# Binding the sheet face of ribosomal protein bS6

This site on small ribosomal subunit protein bS6, from the PVC group of bacteria, posed a problem of mixed chemistry. Leucines, isoleucines and aromatic rings shared a β-sheet face with arginines, lysines and glutamates, so a binder had to accommodate greasy surface, charges and exposed backbone side by side. The starting design was a 76-residue minibinder. Every structure and binding outcome here was computed, not measured.

Target sequence: MKALYEGLFIFPETLSEEDLDQAIDAVKTELEKLEGSLESSTRLGKRSFARPMKKKKAGIYAIIMFRMDGLKIPAFKHRLKLATNVFRAQFVKKEESEIAQEA

Starting binder: SDVRFGAAGYPHINRLLAIKFQVAPGGGIDPPAPADFSEAEKRRIRRTLRRIYRQAPARERAVVARLRRFILKALQ

Co-folded model of the target and the binder:
């Protein structure tokens, strides 16, 4: 059964708006390869890090909501590492009560 | 089309992203949890998150709620 997830993604600060579109599309493609779907994306813009992280000073943040079978999350993480221009991602499974309240 | 937020005009989102970075600064895909915080420090951070959520205007509220969840998970 598919669950709803929220992902907090950081992309390289150097991406143009078009490059960011392509990077989010790449995430969508990897989801679809695992029979998941991208539900929405919310771009939060570029933000400086309080301290450099791996010599990077900033990143472009986005929240991506997606549906996926939870058993496929390890495979999705692996694909993000290999196939996408994502500097960081963190996932939270969304509880059904939270979905109902936000609907 | 996608919802977009710039840095200007969204101070509550900006504060939460800074807190998120302080709580879990490393890169990588779904990294293990985070910095060494004492239980007292975790309680202070949770109180700060509640205050920011209560103060956030409607236009920021949904994103603030989502960012709060990311930070709380990292504090586990």
């Amino acid at each position: 059964m598919k669950a709803l997830y929220e992902g907090l993604f950081i992309f390289p600060e150097t991406l143009s708006e078009e490059d960011l579109d392509q990077a989010i599309d790449a995430v969508k493609t990897e989801l679809e390869k695992l029979e998941g779907s991208l539900e929405s994306s919310t771009r939060l813009g570029k933000r400086s890090f309080a301290r450099p992280m791996k010599k990077k000073k900033a990143g472009i943040y986005a929240i991506i909501m997606f549906r996926m079978d939870g058993l496929k999350i390890p495979a999705f993480k692996h694909r993000l590492k290999l196939a996408t221009n994502v500097f960081r991602a963190q996932f939270v499974k969304k509880e059904e009560s939270e979905i109902a309240q936000e609907a | 089309s996608d919802v977009r937020f710039g840095a200007a005009g969204y101070p509550h989102i900006n504060r939460l992203l800074a807190i998120k970075f302080q709580v879990a600064p490393g890169g990588g895909i779904d990294p293990p949890a985070p910095a060494d915080f004492s239980e007292a420090e975790k309680r202070r951070i949770r109180r700060t998150l509640r205050r920011i959520y209560r103060q956030a205007p409607a236009r920021e509220r949904a994103v603030v709620a989502r960012l709060r969840r990311f930070i709380l998970k990292a504090l586990q």

In the starting model, the binder's N-terminal loop ran along the target strand around R43. Helices 1 and 3 covered the sheet near target L8, L44 and I63, and the loop after helix 1 paired with the backbone of target F87 and A89. A script chose the mutations, all in the binder, and each variant was built on the best design so far, which I call the template.

## The loops and helices around the sheet

The D30F variant was predicted to bind more weakly than the template. Binder D30, in the loop after helix 1, had formed a salt bridge with target K77, rested against K77 and F91, and paired its backbone with A89. The variant gave no reliable pose, so its contacts could not be read. Phenylalanine cannot form a salt bridge, which was a plausible reason for the loss.

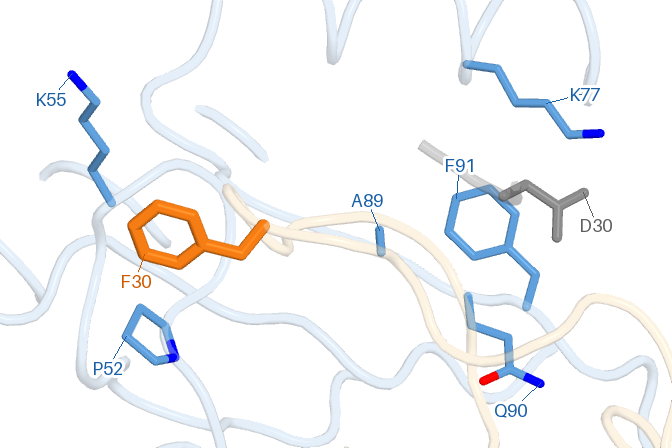
D30F laid onto the template's pose near target K77, A89 and F91, with the old side chain gray, the new one orange and target residues blue. Only one of the repeated predictions is pictured each time, with dashes for its possible hydrogen bonds; the discussion ignores those that don't recur across predictions.

Next came I13P with G27A, and the computed affinity fell. Binder I13 in helix 1 had only grazed target R47, while loop residue G27 had brushed target M53, F87 and R88. The variant could not be placed with confidence. Proline can disrupt a helix, and alanine disfavors some turns open to glycine, so either mutation might have disturbed the backbone.

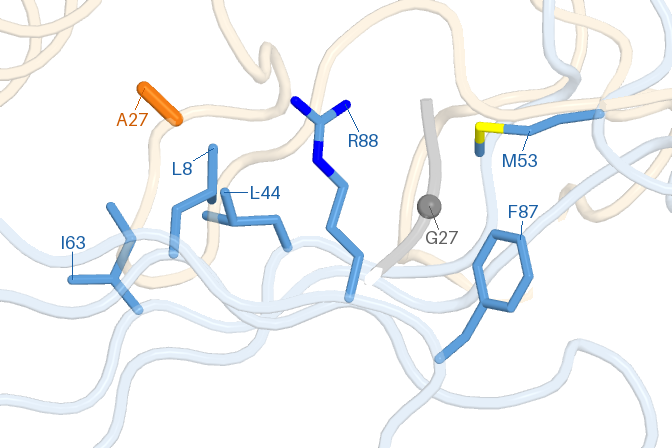
G27A overlaid on the template's pose, with target M53, F87 and R88 among the residues drawn.

T48R yielded a looser binder in the prediction. Binder T48 sat in helix 2 without any lasting contact with the target, and the arginine variant had no dependable pose. The contacts did not explain this result.

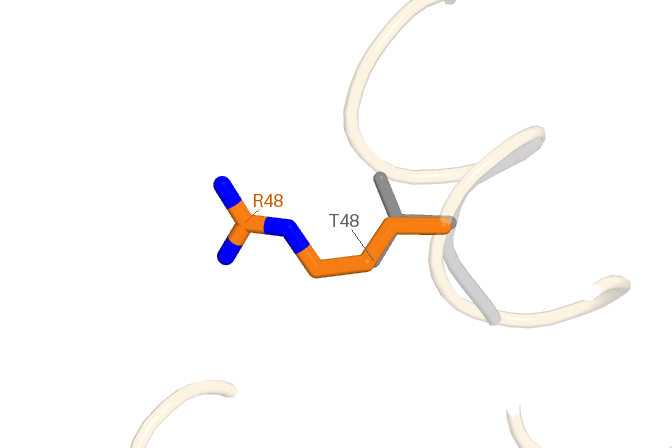
T48R laid onto the template's pose, with no target residue near enough to draw.

The model suggested that F21N left affinity lower than before. Binder F21 in helix 1 had lain against target F49, A50, R51 and M53, and with asparagine there the binding mode became uncertain. A small amide was probably a poor substitute for a ring beside the nonpolar side chains of target F49 and M53.

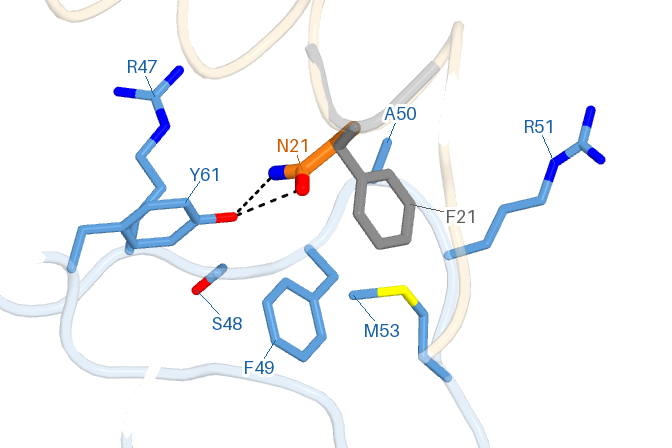
F21N beside target F49, A50, R51 and M53.

R4Q came out as a predicted regression from the template. Binder R4, in the N-terminal loop, had made a salt bridge with target E17 while leaning on the similarly charged target R43. No trustworthy pose emerged for the variant. Glutamine removed the charge behind both the attraction and the repulsion, and the attraction may have mattered more.

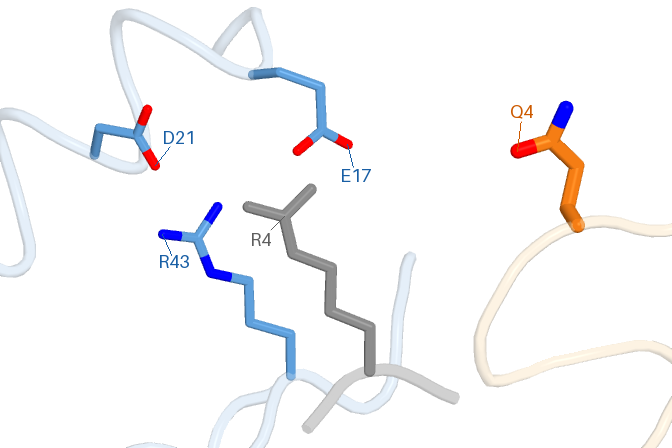
R4Q overlaid on the template's pose near target E17, D21 and R43.

## Helix 1 over the sheet

K20L was expected to raise affinity by a large margin, and this variant became the template. Binder K20 had touched target L8 and hydrogen-bonded to Q90, but it had also held a positive charge close to target R88. Leucine kept the L8 contact while giving up both the hydrogen bond and the charge. The likely lesson was that relieving repulsion over a nonpolar patch outweighed a polar contact.

Elsewhere, binder R66 gained a hydrogen bond to target T42, and binder R69 a salt bridge with target E98. Binder V3 and R4 lost contacts with target R43.

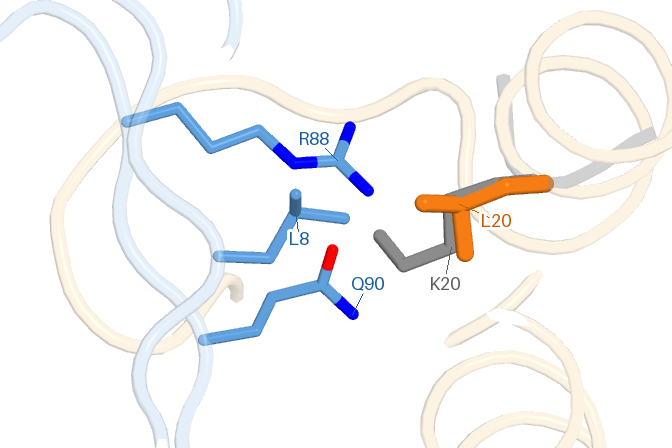
K20L with target L8, R88 and Q90.

The variant carrying F21M and A40R showed stronger predicted binding than the template, and both mutations were carried forward. Binder M21 retained target F49 and M53, let go of A50 and R51, and reached R88. A flexible, nonpolar methionine may have fitted this space better than a rigid ring. Binder position 40, in helix 2, made no persistent contact before or after. Binder V3 also recovered its backbone bond to target R43, and binder R4 its salt bridge with target E17. This comparison alone could not divide the credit between the mutations.

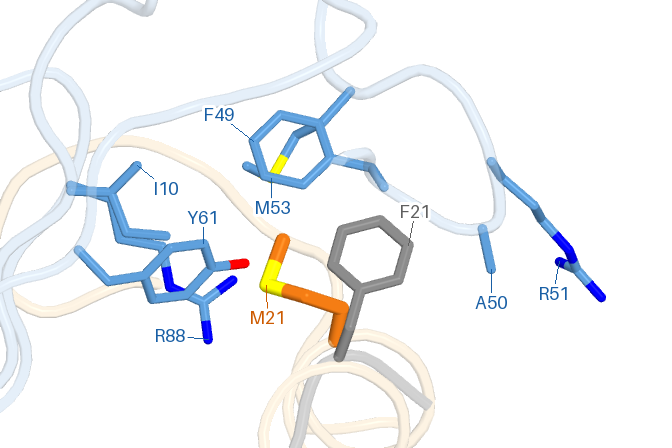
F21M among target F49, A50, R51, M53 and R88.

## The charged rim

With R4D, the modelled affinity dropped relative to the template. Binder R4 had paired with target E17 and lain against R43, whereas aspartate held no stable contact. The backbone bonds from binder V3 and F5 to target R43 disappeared too. An acid might have looked like a good partner for that arginine, but no such pair formed, and repulsion from target E17 may have helped loosen the loop.

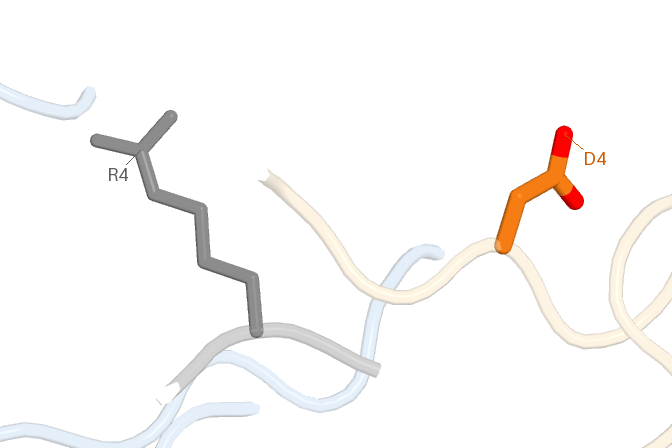
R4D with the template laid onto the variant's pose and no target residue close enough to draw.

K73I, in helix 3, produced a binder computed to hold the target less tightly. Binder K73 had rested on target V92 and donated a hydrogen bond to the backbone of F91. Isoleucine preserved only the V92 contact, while binder L20 parted from target Q90 and binder L67 from target I63. This lysine apparently earned its place with its amine as well as its hydrocarbon stem.

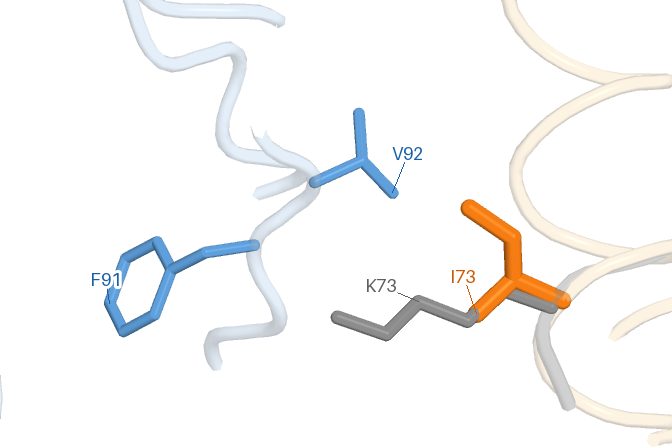
K73I next to target F91 and V92.

According to the model, D30Y left affinity below that of the template. Tyrosine kept the backbone pairing with target A89 and the packing against K77, and added contact with F91, but the salt bridge to K77 was gone. Binder M21 also lost target F49, and binder R66 traded its polar bonds to target E6 and T42 for a salt bridge with E102. Taken with D30F, this suggested that a negative charge was worth more here than aromatic surface.

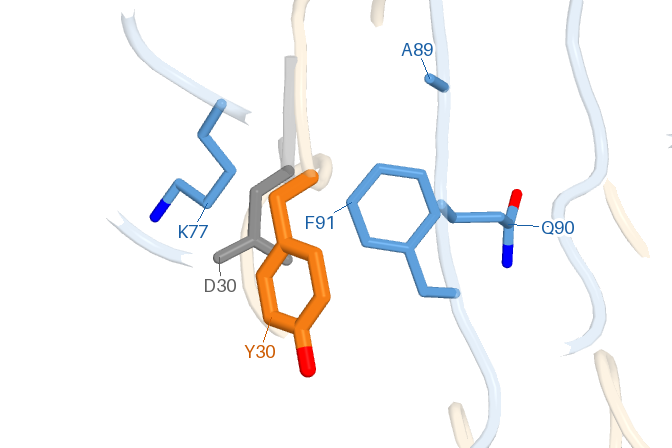
D30Y with target K77, A89, Q90 and F91.

## Helix 1 and its flanking loops

N14L with I29V registered as a large predicted step back. Binder N14 in helix 1 had hydrogen-bonded to target R47 and packed against it, whereas leucine hardly reached it. Binder I29 had nestled among target K77, L80, K81 and V86, but the shorter valine lay against Q90 instead. Binder A7, L20 and M21 lost contacts as well. The missing hydrogen bond, the vacated pocket or both could have been responsible.

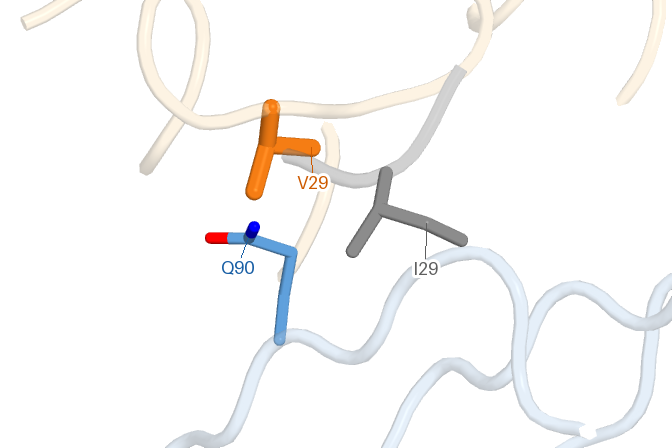
I29V near target Q90, with the template laid onto the variant's pose.

N14S was expected to leave affinity about where it was, and the template kept asparagine. Serine preserved both the hydrogen bond and the packing with target R47. Binder F5 gained a backbone hydrogen bond to the same arginine, while binder R69 lost its salt bridge with target E98. Position 14 seemed to accept either small polar side chain, probably because each offered an oxygen to the arginine.

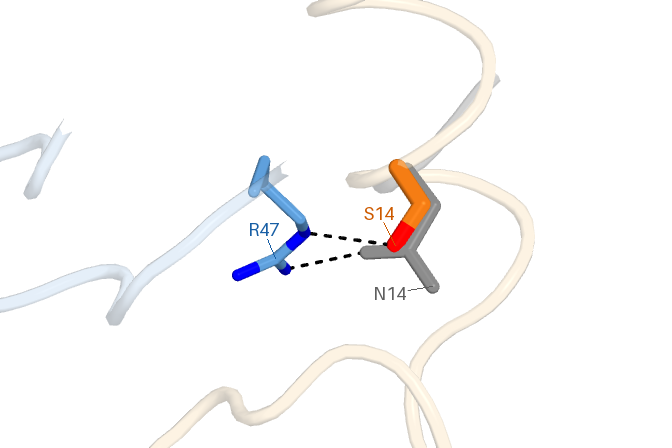
N14S beside target R47.

For the M21N and I29E variant, predicted binding was far weaker than the template's. Binder N21 found a hydrogen bond to the backbone of target S48 and touched F49 and A50, but gave up methionine's contacts with M53 and R88. Binder E29 merely skimmed target K77 and A89, leaving the pocket that isoleucine had filled, and binder L17 lost target Y61. The lysines around that pocket might have seemed inviting for glutamate, yet no salt bridge appeared. Both mutations put polar groups where nonpolar packing had been, so neither could be blamed alone.

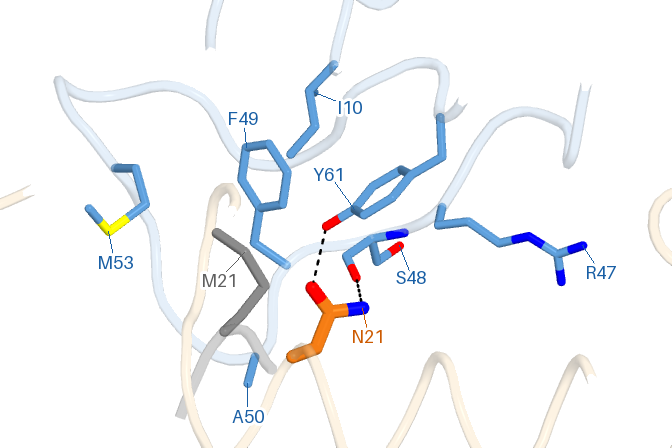
M21N with target S48, F49, A50 and M53.

Then came D2V, which sharply lowered the computed affinity. Binder D2, near the N-terminus, had hydrogen-bonded to target S41, and valine made no lasting contact. Farther away, binder L20 and P31 lost target Q90, and binder M21 lost target R88. That pattern hinted at a shift in how the binder sat, since the local hydrogen bond hardly explained so large an effect.

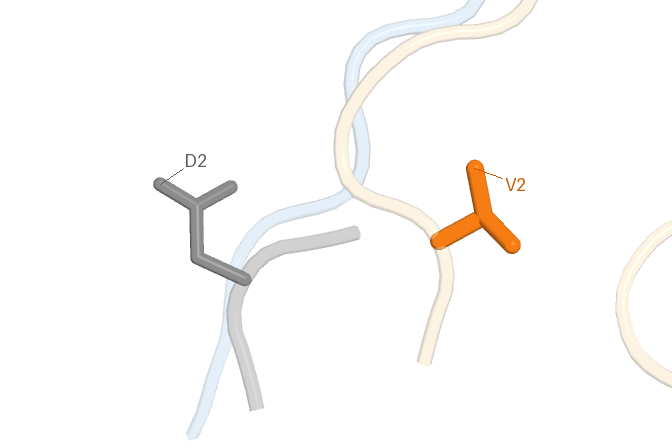
D2V with the template overlaid on the variant's pose and no target residue within drawing range.

L20Q together with I29N gave a much looser binder in the prediction. Binder L20 had covered target L8 and Q90, and binder I29 had occupied the pocket at target L80 and V86. No convincing pose was found for the variant. Amides are costly to bury without hydrogen-bond partners, which could have hurt at either position.

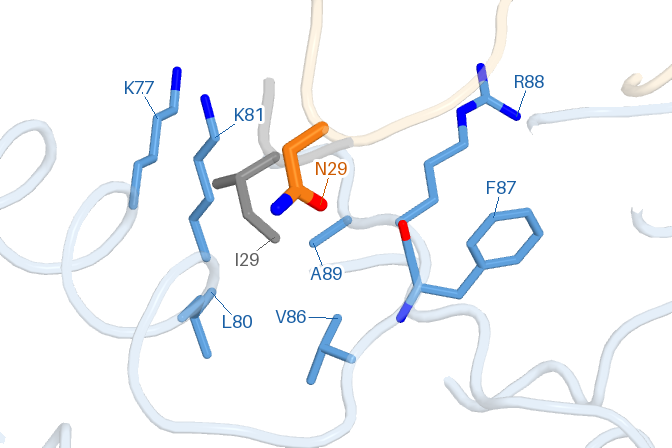
I29N near target K77, L80, K81 and V86.

The model indicated that the reversion M21F reduced affinity. Phenylalanine kept target F49 and M53 and regained A50 and R51, but lost R88. Binder A7 also left target R47, and the salt bridge from binder R69 to target E98 broke. Because binder R40 stayed in place, this variant isolated position 21 and supported methionine as a contributor to the earlier gain, perhaps through its reach toward target R88.

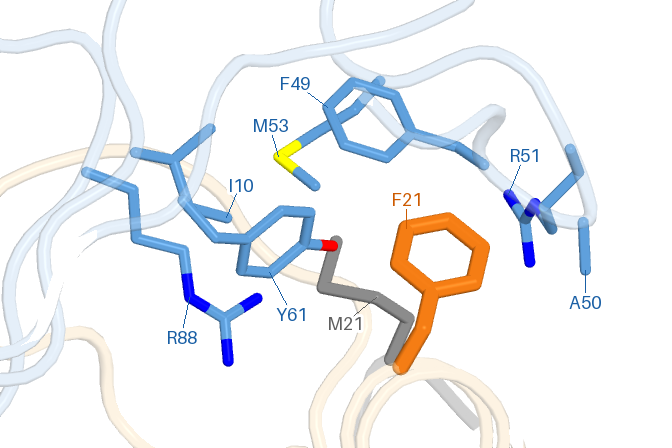
M21F among target F49, A50, R51, M53 and R88.

## The loop backbones

G6P came out as a predicted improvement and joined the template. Like the glycine before it, binder P6 made only glancing contact with target L44 and R47, but its neighbor F5 gained a backbone hydrogen bond to target R47. Proline restricts backbone rotation, so it may have held the N-terminal loop in a shape suited to binding without adding much contact of its own.

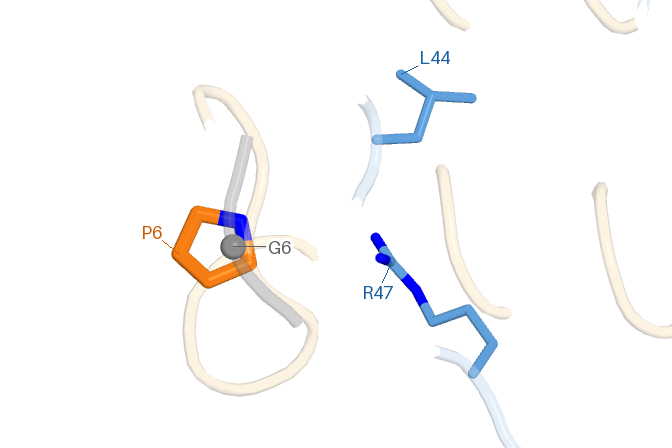
G6P beside target L44 and R47.

G26A was expected to lower affinity. In the loop after helix 1, binder residue 26 made a backbone hydrogen bond to target R88 as either glycine or alanine, although binder M21 lost a contact with target I10 in the variant. The local contacts did not account for the loss. The added methyl group may have strained the turn.

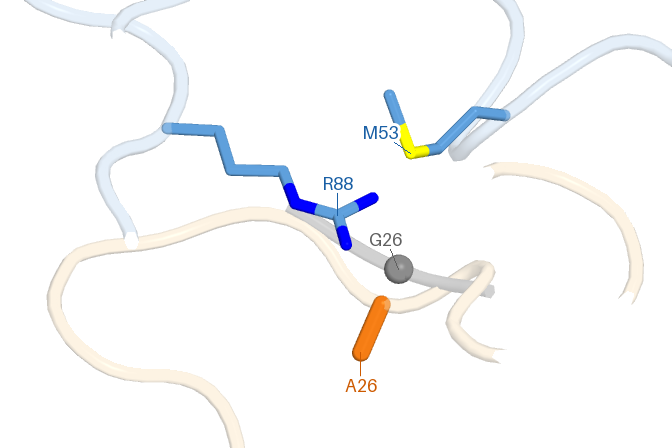
G26A with target M53 and R88.

The P6D variant was predicted to bind far more weakly than the template. Proline had lightly touched target L44 and R47, while aspartate only grazed R47 and formed no salt bridge with it. Binder M21 lost target I10, and binder R69 exchanged a hydrogen bond to the backbone of target K93 for a salt bridge with E102. Binder D2 regained its bond to target S41, evidently without making up the difference. That proline outdid both glycine and aspartate fitted the idea that loop shape mattered here.

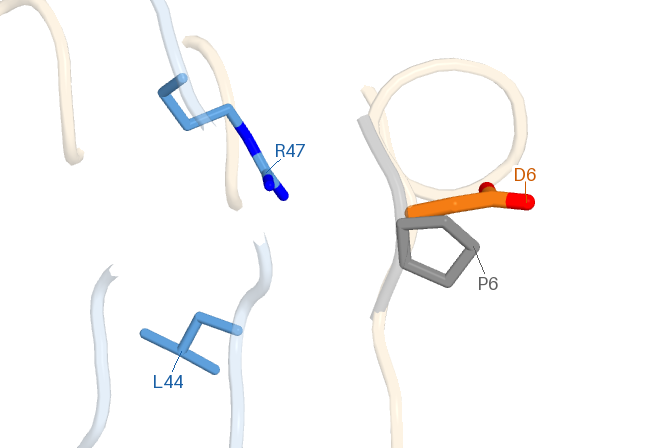
P6D near target L44 and R47.

## The interface as a whole

The best design carried G6P, K20L, F21M and A40R. It was predicted to bind far better than the starting design, and its interface was modelled with confidence.

Final binder: SDVRFPAAGYPHINRLLAILMQVAPGGGIDPPAPADFSEREKRRIRRTLRRIYRQAPARERAVVARLRRFILKALQ

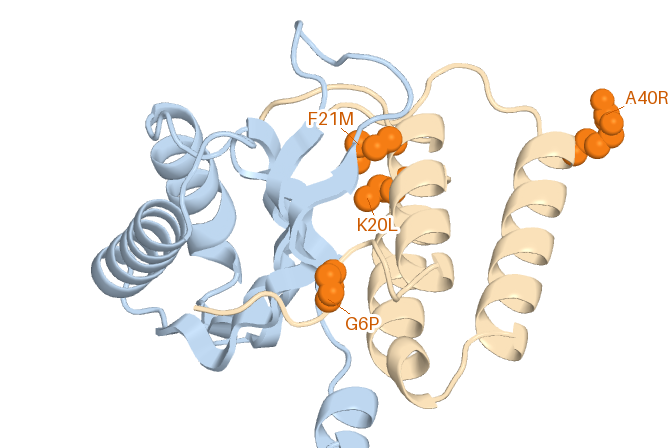
The final complex, with the target pale blue, the binder pale orange and the side chains that differ from the start shown as orange spheres.

Over the sheet, the predictions favored nonpolar side chains: leucine at binder position 20 against target L8 and Q90, and methionine at 21 among target I10, F49, M53 and R88. Binder F5, L17, L67 and F70 extended that cover across target L44, Y61, I63 and V92, although none of them was mutated. Binder I29 filled the pocket by target L80 and V86. Every variant that replaced it fared much worse, but always with a second mutation present.

Around the rim, the predictions favored polar partners: aspartate at binder position 30 for target K77, lysine at 73 for the backbone of target F91, and asparagine or serine at 14 for target R47. The untested binder R66 and R69 paired with target E6 and E98. In the loops, proline was preferred at binder position 6 and glycine at 26, within the stretch whose backbone bonded to target F87, R88 and A89. Binder D2 and R4 were also better left alone, even though neither held a steady contact in the final model.

The choices to avoid, as far as these predictions went, were a positive charge at binder position 20 beside target R88, polar side chains in the nonpolar sites at 21 and probably 29, and hydrophobic replacements that sacrificed a salt bridge or hydrogen bond at the rim.